The target is Immunity protein 53 from Actinomycetes, possibly just one domain of it, and the binder is a nanobody.

Target sequence: MDQATARQRWMQQHMTSWLRLAATLRSEGWEAQVTCEAAPVQVEGRLPSGERFYFRARHSDVSLGIGGEDPADIPEWEESESHEEASWLPATDGEAIIRRLALRYAGG

Starting nanobody: DVQLVESGGGLVQPGGSLRLSCAASESNFRPYAMAWYRQGPGEQRELVAVISSSGETKYADSVKGRFTISRDNAKNMVYLLMSNLRPEDTAVYYCNRRSRPPWGQGTQVTVSS

A model of the two together, with the target as the first chain:
């Protein structure tokens, strides 16, 4: 298999995994849309409790912002974590981070 | 509940500068956006400046270029540096989180020609 075909397959699998995560979140009462699956990874929507959220993974940072009237607003709450190669964040890592930060918001 | 204490107001001549401070009595503003509001005589309270947890800022048009909001998360402090003050900036200034704020006493700024 040449390098171009392997890269195309990897990108397709990566995109599918993020779309699958978004569907899982929606089945749990979130609104979730993947707006970019790599470079950066971006997901936005609403928590089950109704607050807007914006998730972004870029460079070496991953962040979850919660609150505000629309995506252009400064979020009312935001936390971030360091993560190597966050622009290509695997959906499994993303799921753990999104759920952990959302719980931190709810517990605060 | 978080209590917020504003300070640093006073009487100043037009063109002067003041630095307002906002201190939390409880720990950890770090994840929250913080804002300054003001209420002039006979006016409704208006948003002046906002700073996000990560330091992104937005300003009301009337103060842009003259006021600077900043924060020190280690000290749980938010600041408003006001420059080139005008009589129209006369108001009680309040610091708060953007969502569901209980209002503090505020700090009076009076710009008198």
């Amino acid at each position: 298999m040449d390098q171009a075909t392997a890269r195309q397959r990897w990108m397709q699998q990566h995109m599918t995994s993020w779309l699958r995560l978004a569907a899982t979140l929606r089945s749990e009462g979130w609104e979730a849309q993947v707006t970019c699956e790599a470079a950066p990874v971006q997901v936005e929507g609403r928590l089950p409790s109704g607050e807007r959220f914006y998730f972004r993974a870029r460079h070496s940072d991953v962040s979850l912002g919660i609150g505000g009237e629309d995506p252009a607003d400064i979020p009312e709450w935001e936390e971030s974590e360091s993560h190597e190669e966050a622009s290509w964040l695997p959906a499994t890592d993303g799921e753990a981070i999104i759920r952990r930060l959302a719980l931190r918001y709810a517990g605060g | 509940d978080v209590q917020l204490v504003e300070s640093g107001g006073g009487l100043v001549q037009p063109g002067g500068s003041l630095r307002l401070s906002c201190a939390a009595s409880e720990s950890n503003f770090r994840p929250y956006a913080m804002a300054w509001y003001r209420q002039g005589p006979g006016e409704q309270r208006e948003l002046v400046a906002v700073i996000s947890s990560s330091g992104e800022t937005k300003y009301a048009d009337s103060v842009k270029g003259r006021f600077t909001i900043s924060r020190d998360n280690a000290k749980n402090m938010v600041y408003l540096l006001m420059s080139n003050l005008r009589p129209e900036d006369t108001a009680v200034y309040y610091c708060n989180r953007r969502s569901r704020p209980p209002w503090g006493q505020g700090t009076q700024v009076t710009v008198s020609s």

The site is an acidic stretch of the target: a loop from Ala72 to Pro75, then a strand from Glu76 to Glu79. The nanobody's CDR1 lies along the strand, while CDR2 and CDR3 approach target Ile74. All structures and outcomes here are model predictions, not experimental measurements.

Numbering is sequential along each chain, not by an antibody scheme. Every swap is in the nanobody, and each candidate is built on and compared with the best design so far, the incumbent.

## Candidate 1

Q: What does Arg30Lys/Ser53Lys/Glu56Met do?

A: Predicted binding is about the same. Lys30 drops arginine's salt bridge to target Glu79, while Lys53 rests against target Glu78 and Met56 keeps the contact with target Ile74. Losses and gains may cancel.

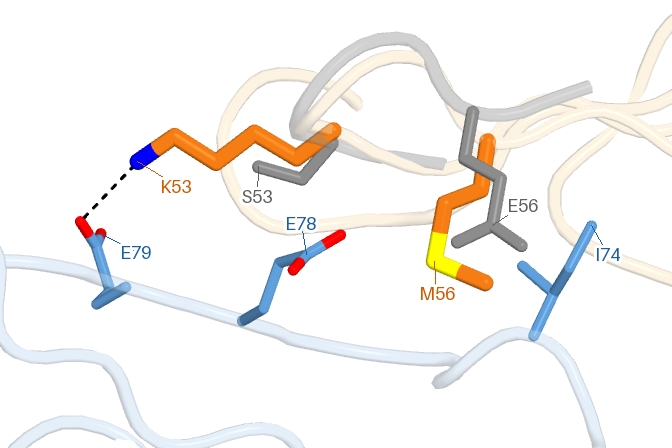
Ser53Lys and Glu56Met near target Ile74, Glu78 and Glu79, with old side chains gray, new ones orange and target residues blue. Throughout, dashed lines are the polar contacts of just the one model drawn; a bond that most other predictions lack is treated as absent in the text.

## Candidate 2

Q: How does Pro31Asn/Ala33Tyr fare?

A: Predicted binding is much weaker, with no reliable pose. Pro31 and Ala33 had made backbone hydrogen bonds to target Glu78 and Glu76, as paired strands do. A bulky tyrosine may not fit so close to the target.

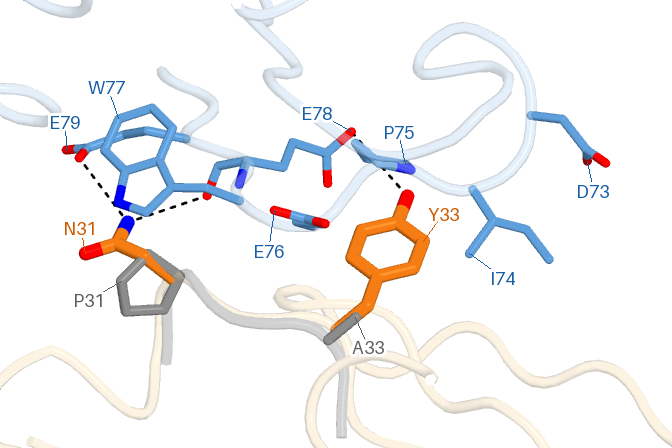
Pro31Asn and Ala33Tyr beside target residues Asp73 to Glu79.

## Candidate 3

Q: And Arg30Asn/Tyr32Trp?

A: The pair is computed to be roughly neutral. Trp32 keeps the packing against target Trp77 and also reaches target Tyr105. Asn30 gives up the salt bridge to target Glu79, which again looks dispensable.

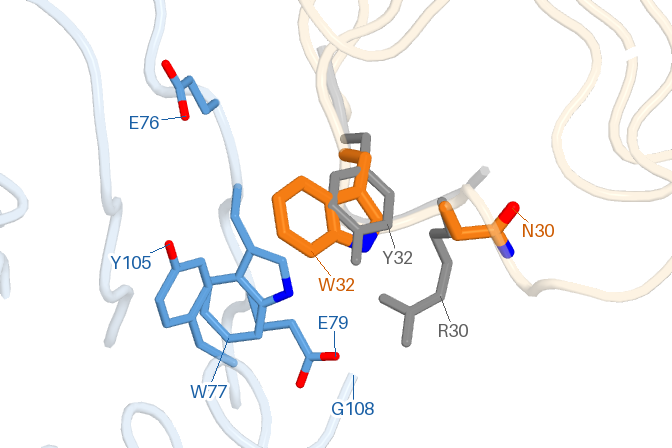
Tyr32Trp and Arg30Asn near target Trp77, Glu79 and Tyr105.

## Candidate 4

Q: What comes of Ala33Gly/Ser52Ile/Ser53Arg?

A: It is computed to be highly unfavorable, and the model cannot place the nanobody with confidence. Glycine removes the methyl group of Ala33, which sat against target Glu76. Isoleucine adds bulk where Ser52 grazed target Ile74 and Glu78. No swap can be blamed alone.

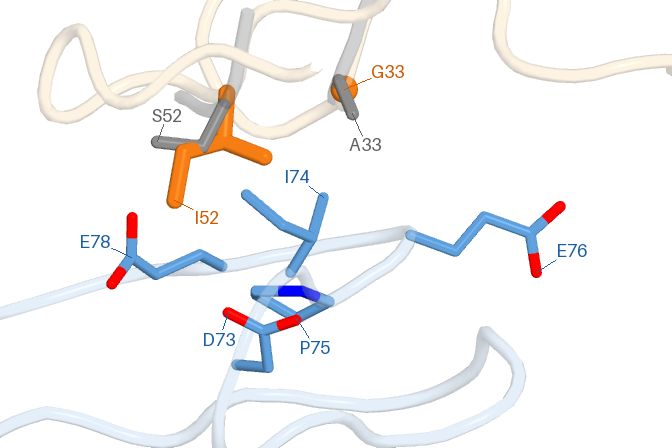
Ala33Gly and Ser52Ile near target Ile74, Glu76 and Glu78.

## Candidate 5

Q: Does Pro31Val/Ser53Ala/Thr57Val change the prediction?

A: Predicted binding hardly moves. Val31 reproduces proline's contacts with the target strand, and position 57 still only brushes target Ile74. Ala53 loses serine's hydrogen bond to the target Glu78 backbone, apparently at little cost.

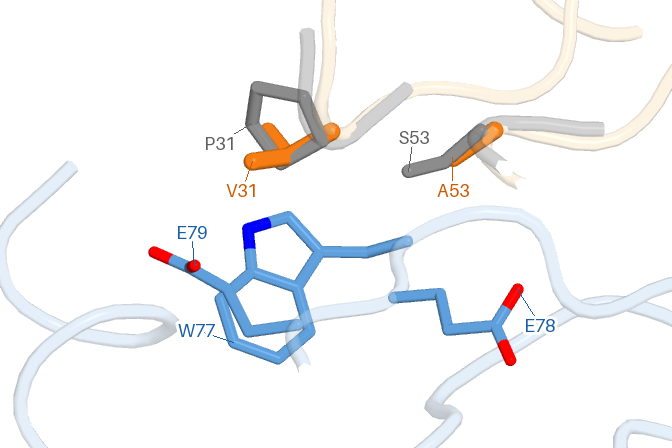
Pro31Val and Ser53Ala beside target Trp77, Glu78 and Glu79.

## Candidate 6

Q: What about Ser52Ile/Ser53Lys/Lys58Ile?

A: This is a far poorer predicted binder, lacking a dependable pose. Lys53 was tolerated earlier, so suspicion falls on the isoleucines. Ile52 may crowd the interface, and Ile58 cannot supply lysine's hydrogen bond to the target Ala72 backbone.

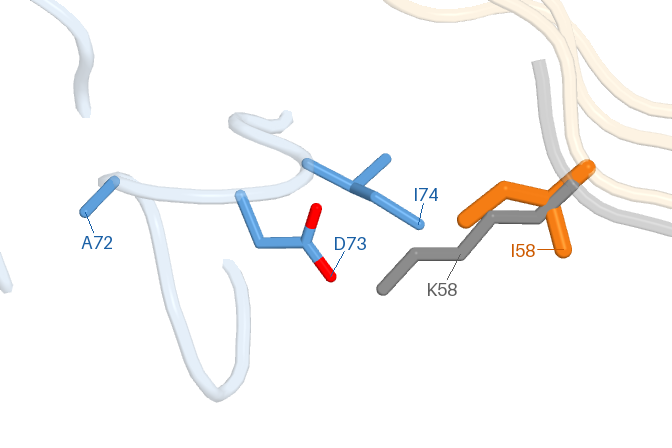
Lys58Ile beside target Ala72, Asp73 and Ile74.

## Candidate 7

Q: How does Ala33Lys/Ser52Asp compare?

A: It is predicted to weaken binding sharply, and no convincing complex forms. Lysine could complement target Glu76 but may be too long for alanine's place. Asp52 would bring negative charge near target Glu78.

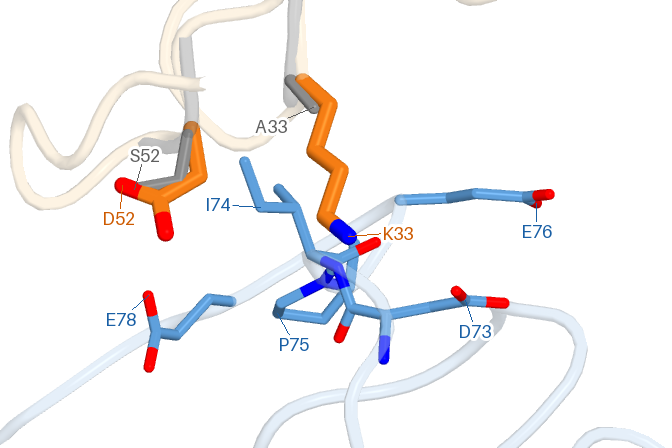
Ala33Lys and Ser52Asp, laid onto the earlier design's pose, near target Ile74, Glu76 and Glu78.

## Candidate 8

Q: What is the effect of Pro31Ala/Val50Leu/Arg98Phe?

A: Predicted binding is essentially unchanged. Ala31 retains the strand contacts, and Leu50 leans on target Ile74 as valine did. Phe98 loses the hydrogen bond to that residue's backbone. At target Glu79, a hydrogen bond from nanobody Asn28 replaces the Arg30 salt bridge.

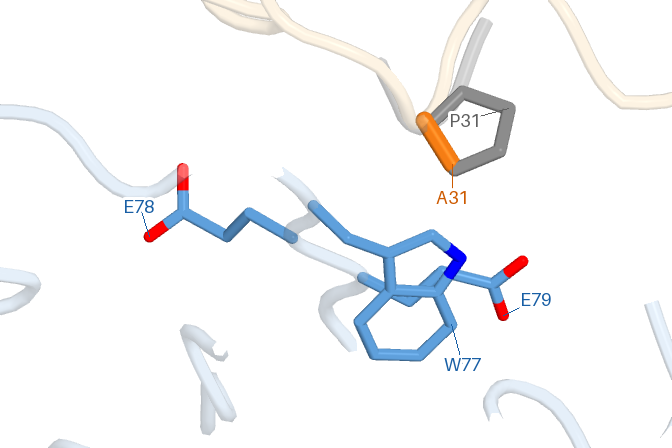
Pro31Ala beside target Trp77, Glu78 and Glu79.

## Candidate 9

Q: Where does Pro31Asn/Ser53Ala/Glu56Arg lead?

A: Predicted binding is stronger, and this becomes the incumbent. Asn31 keeps the strand pairing and adds a hydrogen bond to the target Glu78 backbone. Where Glu56 merely packed on target Ile74, Arg56 forms a salt bridge with target Glu78 and hydrogen-bonds to the target Asp73 backbone.

Reversing a charge to suit an acidic site plausibly helps, though no swap is isolated. Ala53 makes little contact, and the nanobody's Arg30 salt bridge disappears. Asn31's presence here also points to Tyr33 as the problem in candidate 2.

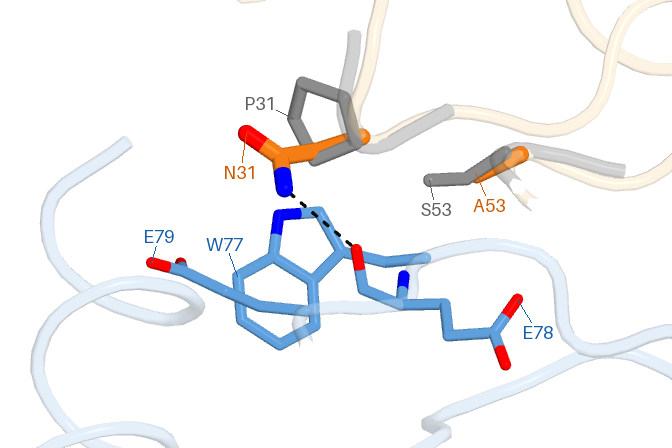
Pro31Asn and Ser53Ala beside target Trp77, Glu78 and Glu79.

## Candidate 10

Q: What happens with Tyr32Arg/Ser54Arg?

A: The pair is predicted to weaken binding. Arg32 still touches target Trp77, but without an aromatic ring. Arg54 trades serine's hydrogen bond to target Glu78 for a salt bridge with target Asp61, and nanobody Arg56 loses its bridge to Glu78. The arginines may compete for space.

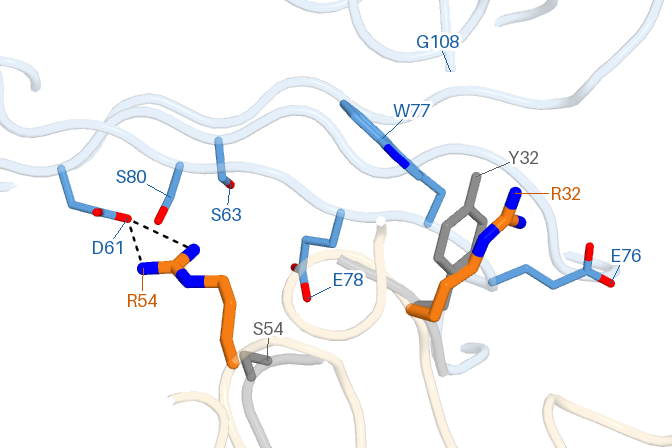
Ser54Arg and Tyr32Arg near target Asp61, Trp77 and Glu78.

## Candidate 11

Q: How about Asn31Gln/Tyr32Asp/Ser52Thr?

A: Predicted binding is far weaker, and the pose is uncertain. Asp32 replaces the ring against target Trp77 with an acid, likely unwelcome among glutamates. Gln31 lengthens a hydrogen-bonding side chain, and Thr52 adds a branch where serine now nestles against target Ile74.

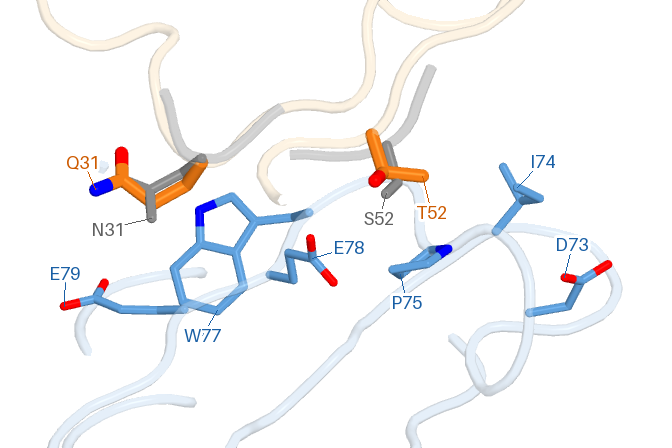
Asn31Gln and Ser52Thr near target Ile74, Trp77 and Glu78.

## Candidate 12

Q: What does Asn31Met/Val50Phe/Arg100His bring?

A: The set is computed to be very unfavorable, leaving no trustworthy pose. Met31 lacks the amide that bonded to the target Glu78 backbone, and Phe50 adds bulk near target Ile74. His100 is unlikely to keep arginine's salt bridge to target Glu76. Their separate effects are unknown.

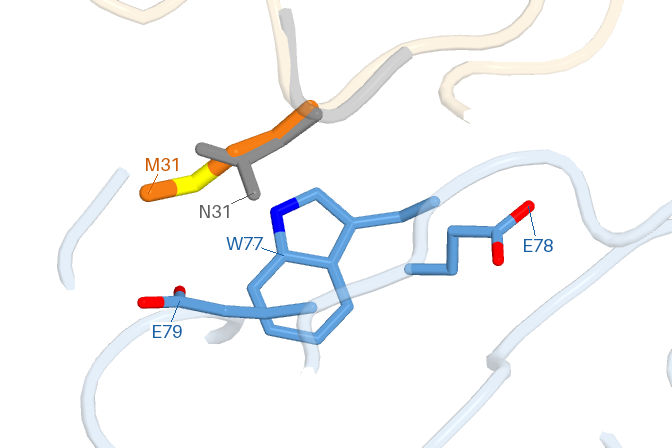
Asn31Met beside target Trp77, Glu78 and Glu79.

## Candidate 13

Q: And Ser52Asn/Ser54Thr?

A: The result is a much poorer predicted binder, without a settled pose. Ser52 sat against target Ile74, and Ser54 hydrogen-bonded to target Glu78. Both replacements are polar but larger, suggesting that space is tight.

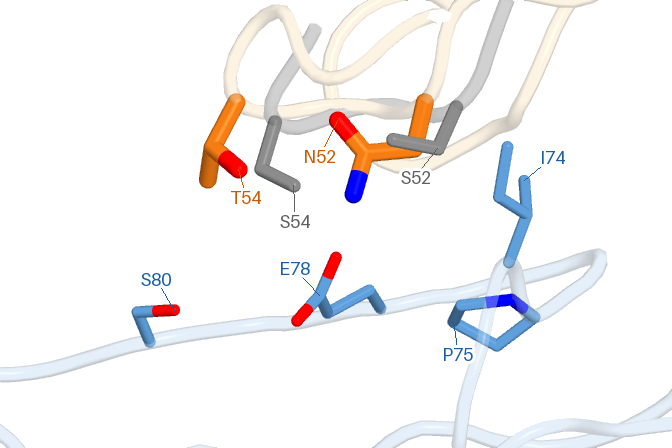
Ser52Asn and Ser54Thr near target Ile74 and Glu78.

## Candidate 14

Q: What follows from Tyr32Gln/Ala33His?

A: Predicted binding is much weaker, and the nanobody's placement is unresolved. Gln32 removes the ring from target Trp77, while His33 may crowd the backbone pairing with target Glu76.

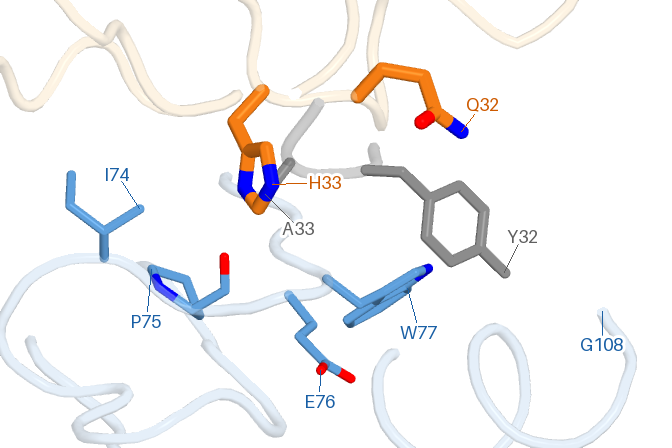
Ala33His and Tyr32Gln near target Glu76 and Trp77.

## Candidate 15

Q: How does Arg56Phe/Thr57Ser/Lys58Tyr perform?

A: It is computed to be unfavorable. Phe56 packs against target Ile74 but forfeits arginine's bonds to target Asp73 and Glu78. Tyr58 loses the salt bridge that Lys58 makes with Asp73 in the incumbent, and Ser57 has no lasting contact. The acidic surface seems to prefer positive charge here.

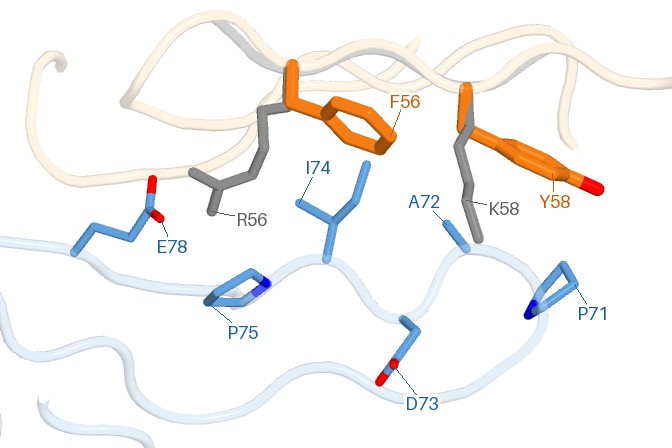
Arg56Phe and Lys58Tyr near target Asp73, Ile74 and Glu78.

## Candidate 16

Q: What does Asn31Thr/Tyr32His/Ser54Arg give?

A: It gives a poorer predicted binder. Thr31 keeps the strand pairing but not asparagine's extra hydrogen bond, and His32 stays against target Trp77. Arg54 reaches target Asp61 and Ser63, while nanobody Arg56 again loses its bridge to target Glu78, a recurrence that casts doubt on Arg54.

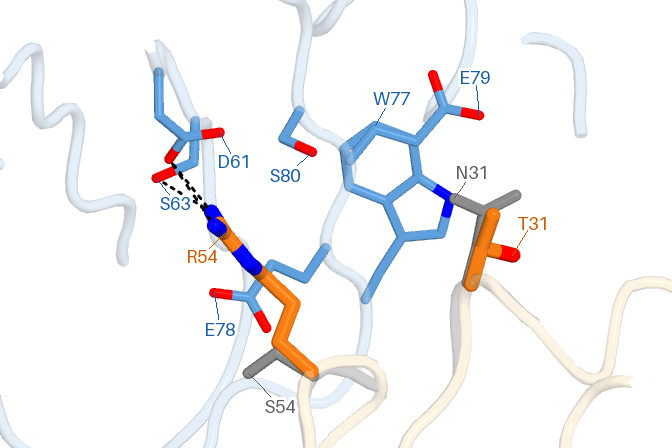
Asn31Thr and Ser54Arg near target Asp61, Ser63, Trp77 and Glu78.

## Candidate 17

Q: What about Arg98Leu/Arg100Lys?

A: The pair is predicted to strengthen binding and becomes the incumbent. Leu98 only skims target Ile74, as Arg98 did in the previous incumbent, and Lys100 loses the salt bridge to target Glu76. These contacts do not explain the gain.

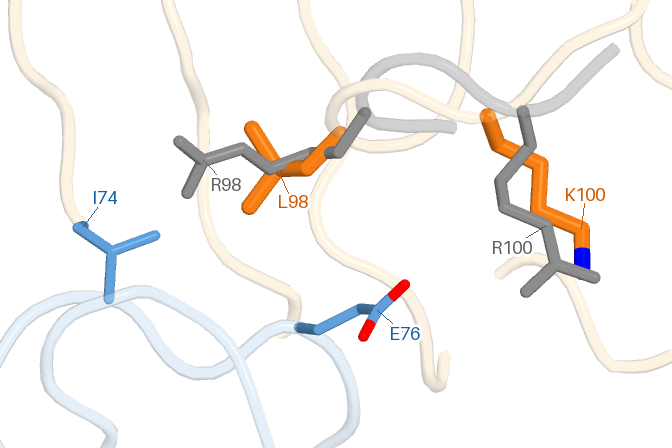
Arg98Leu and Arg100Lys near target Ile74 and Glu76.

## What this target wants

The best design is candidate 17, carrying Pro31Asn/Ser53Ala/Glu56Arg/Arg98Leu/Arg100Lys. Its predicted binding is much stronger than the starting nanobody's, though the modelled interface is only moderately confident.

Final nanobody: DVQLVESGGGLVQPGGSLRLSCAASESNFRNYAMAWYRQGPGEQRELVAVISASGRTKYADSVKGRFTISRDNAKNMVYLLMSNLRPEDTAVYYCNRLSKPPWGQGTQVTVSS

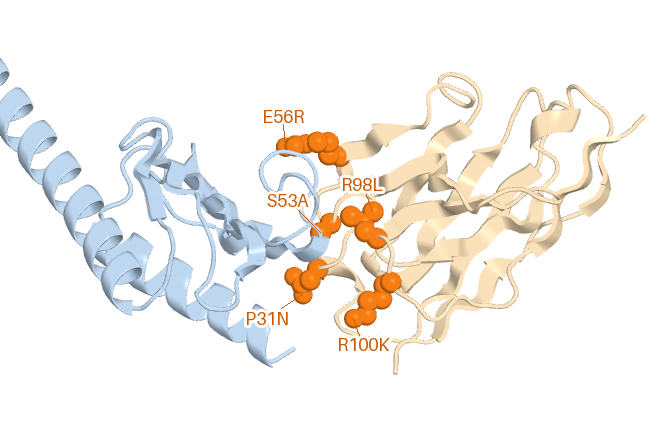
The final complex, with the target pale blue, the nanobody pale orange and side chains that differ from the start as orange spheres.

The predictions favor a CDR1 that pairs its backbone with the target strand. On the nanobody, that means asparagine at 31 bonding to target Glu78, tyrosine or tryptophan at 32 against target Trp77, and alanine at 33 against target Glu76.

In CDR2, they favor small serines at 52 and 54, meeting target Ile74 and Glu78 respectively, and long, positive side chains at 56 and 58. In the final model, Arg56 and Lys58 both pack on target Ile74 and form salt bridges with target Asp73. Salt bridges from nanobody positions 30 and 100 appear unnecessary.

The predictions argue against arginine at 54, aromatic replacements for the charges at 56 and 58, and above all any change to Ala33 or Ser52. Every candidate altering either of those two loses a reliable pose, although those swaps always come with others.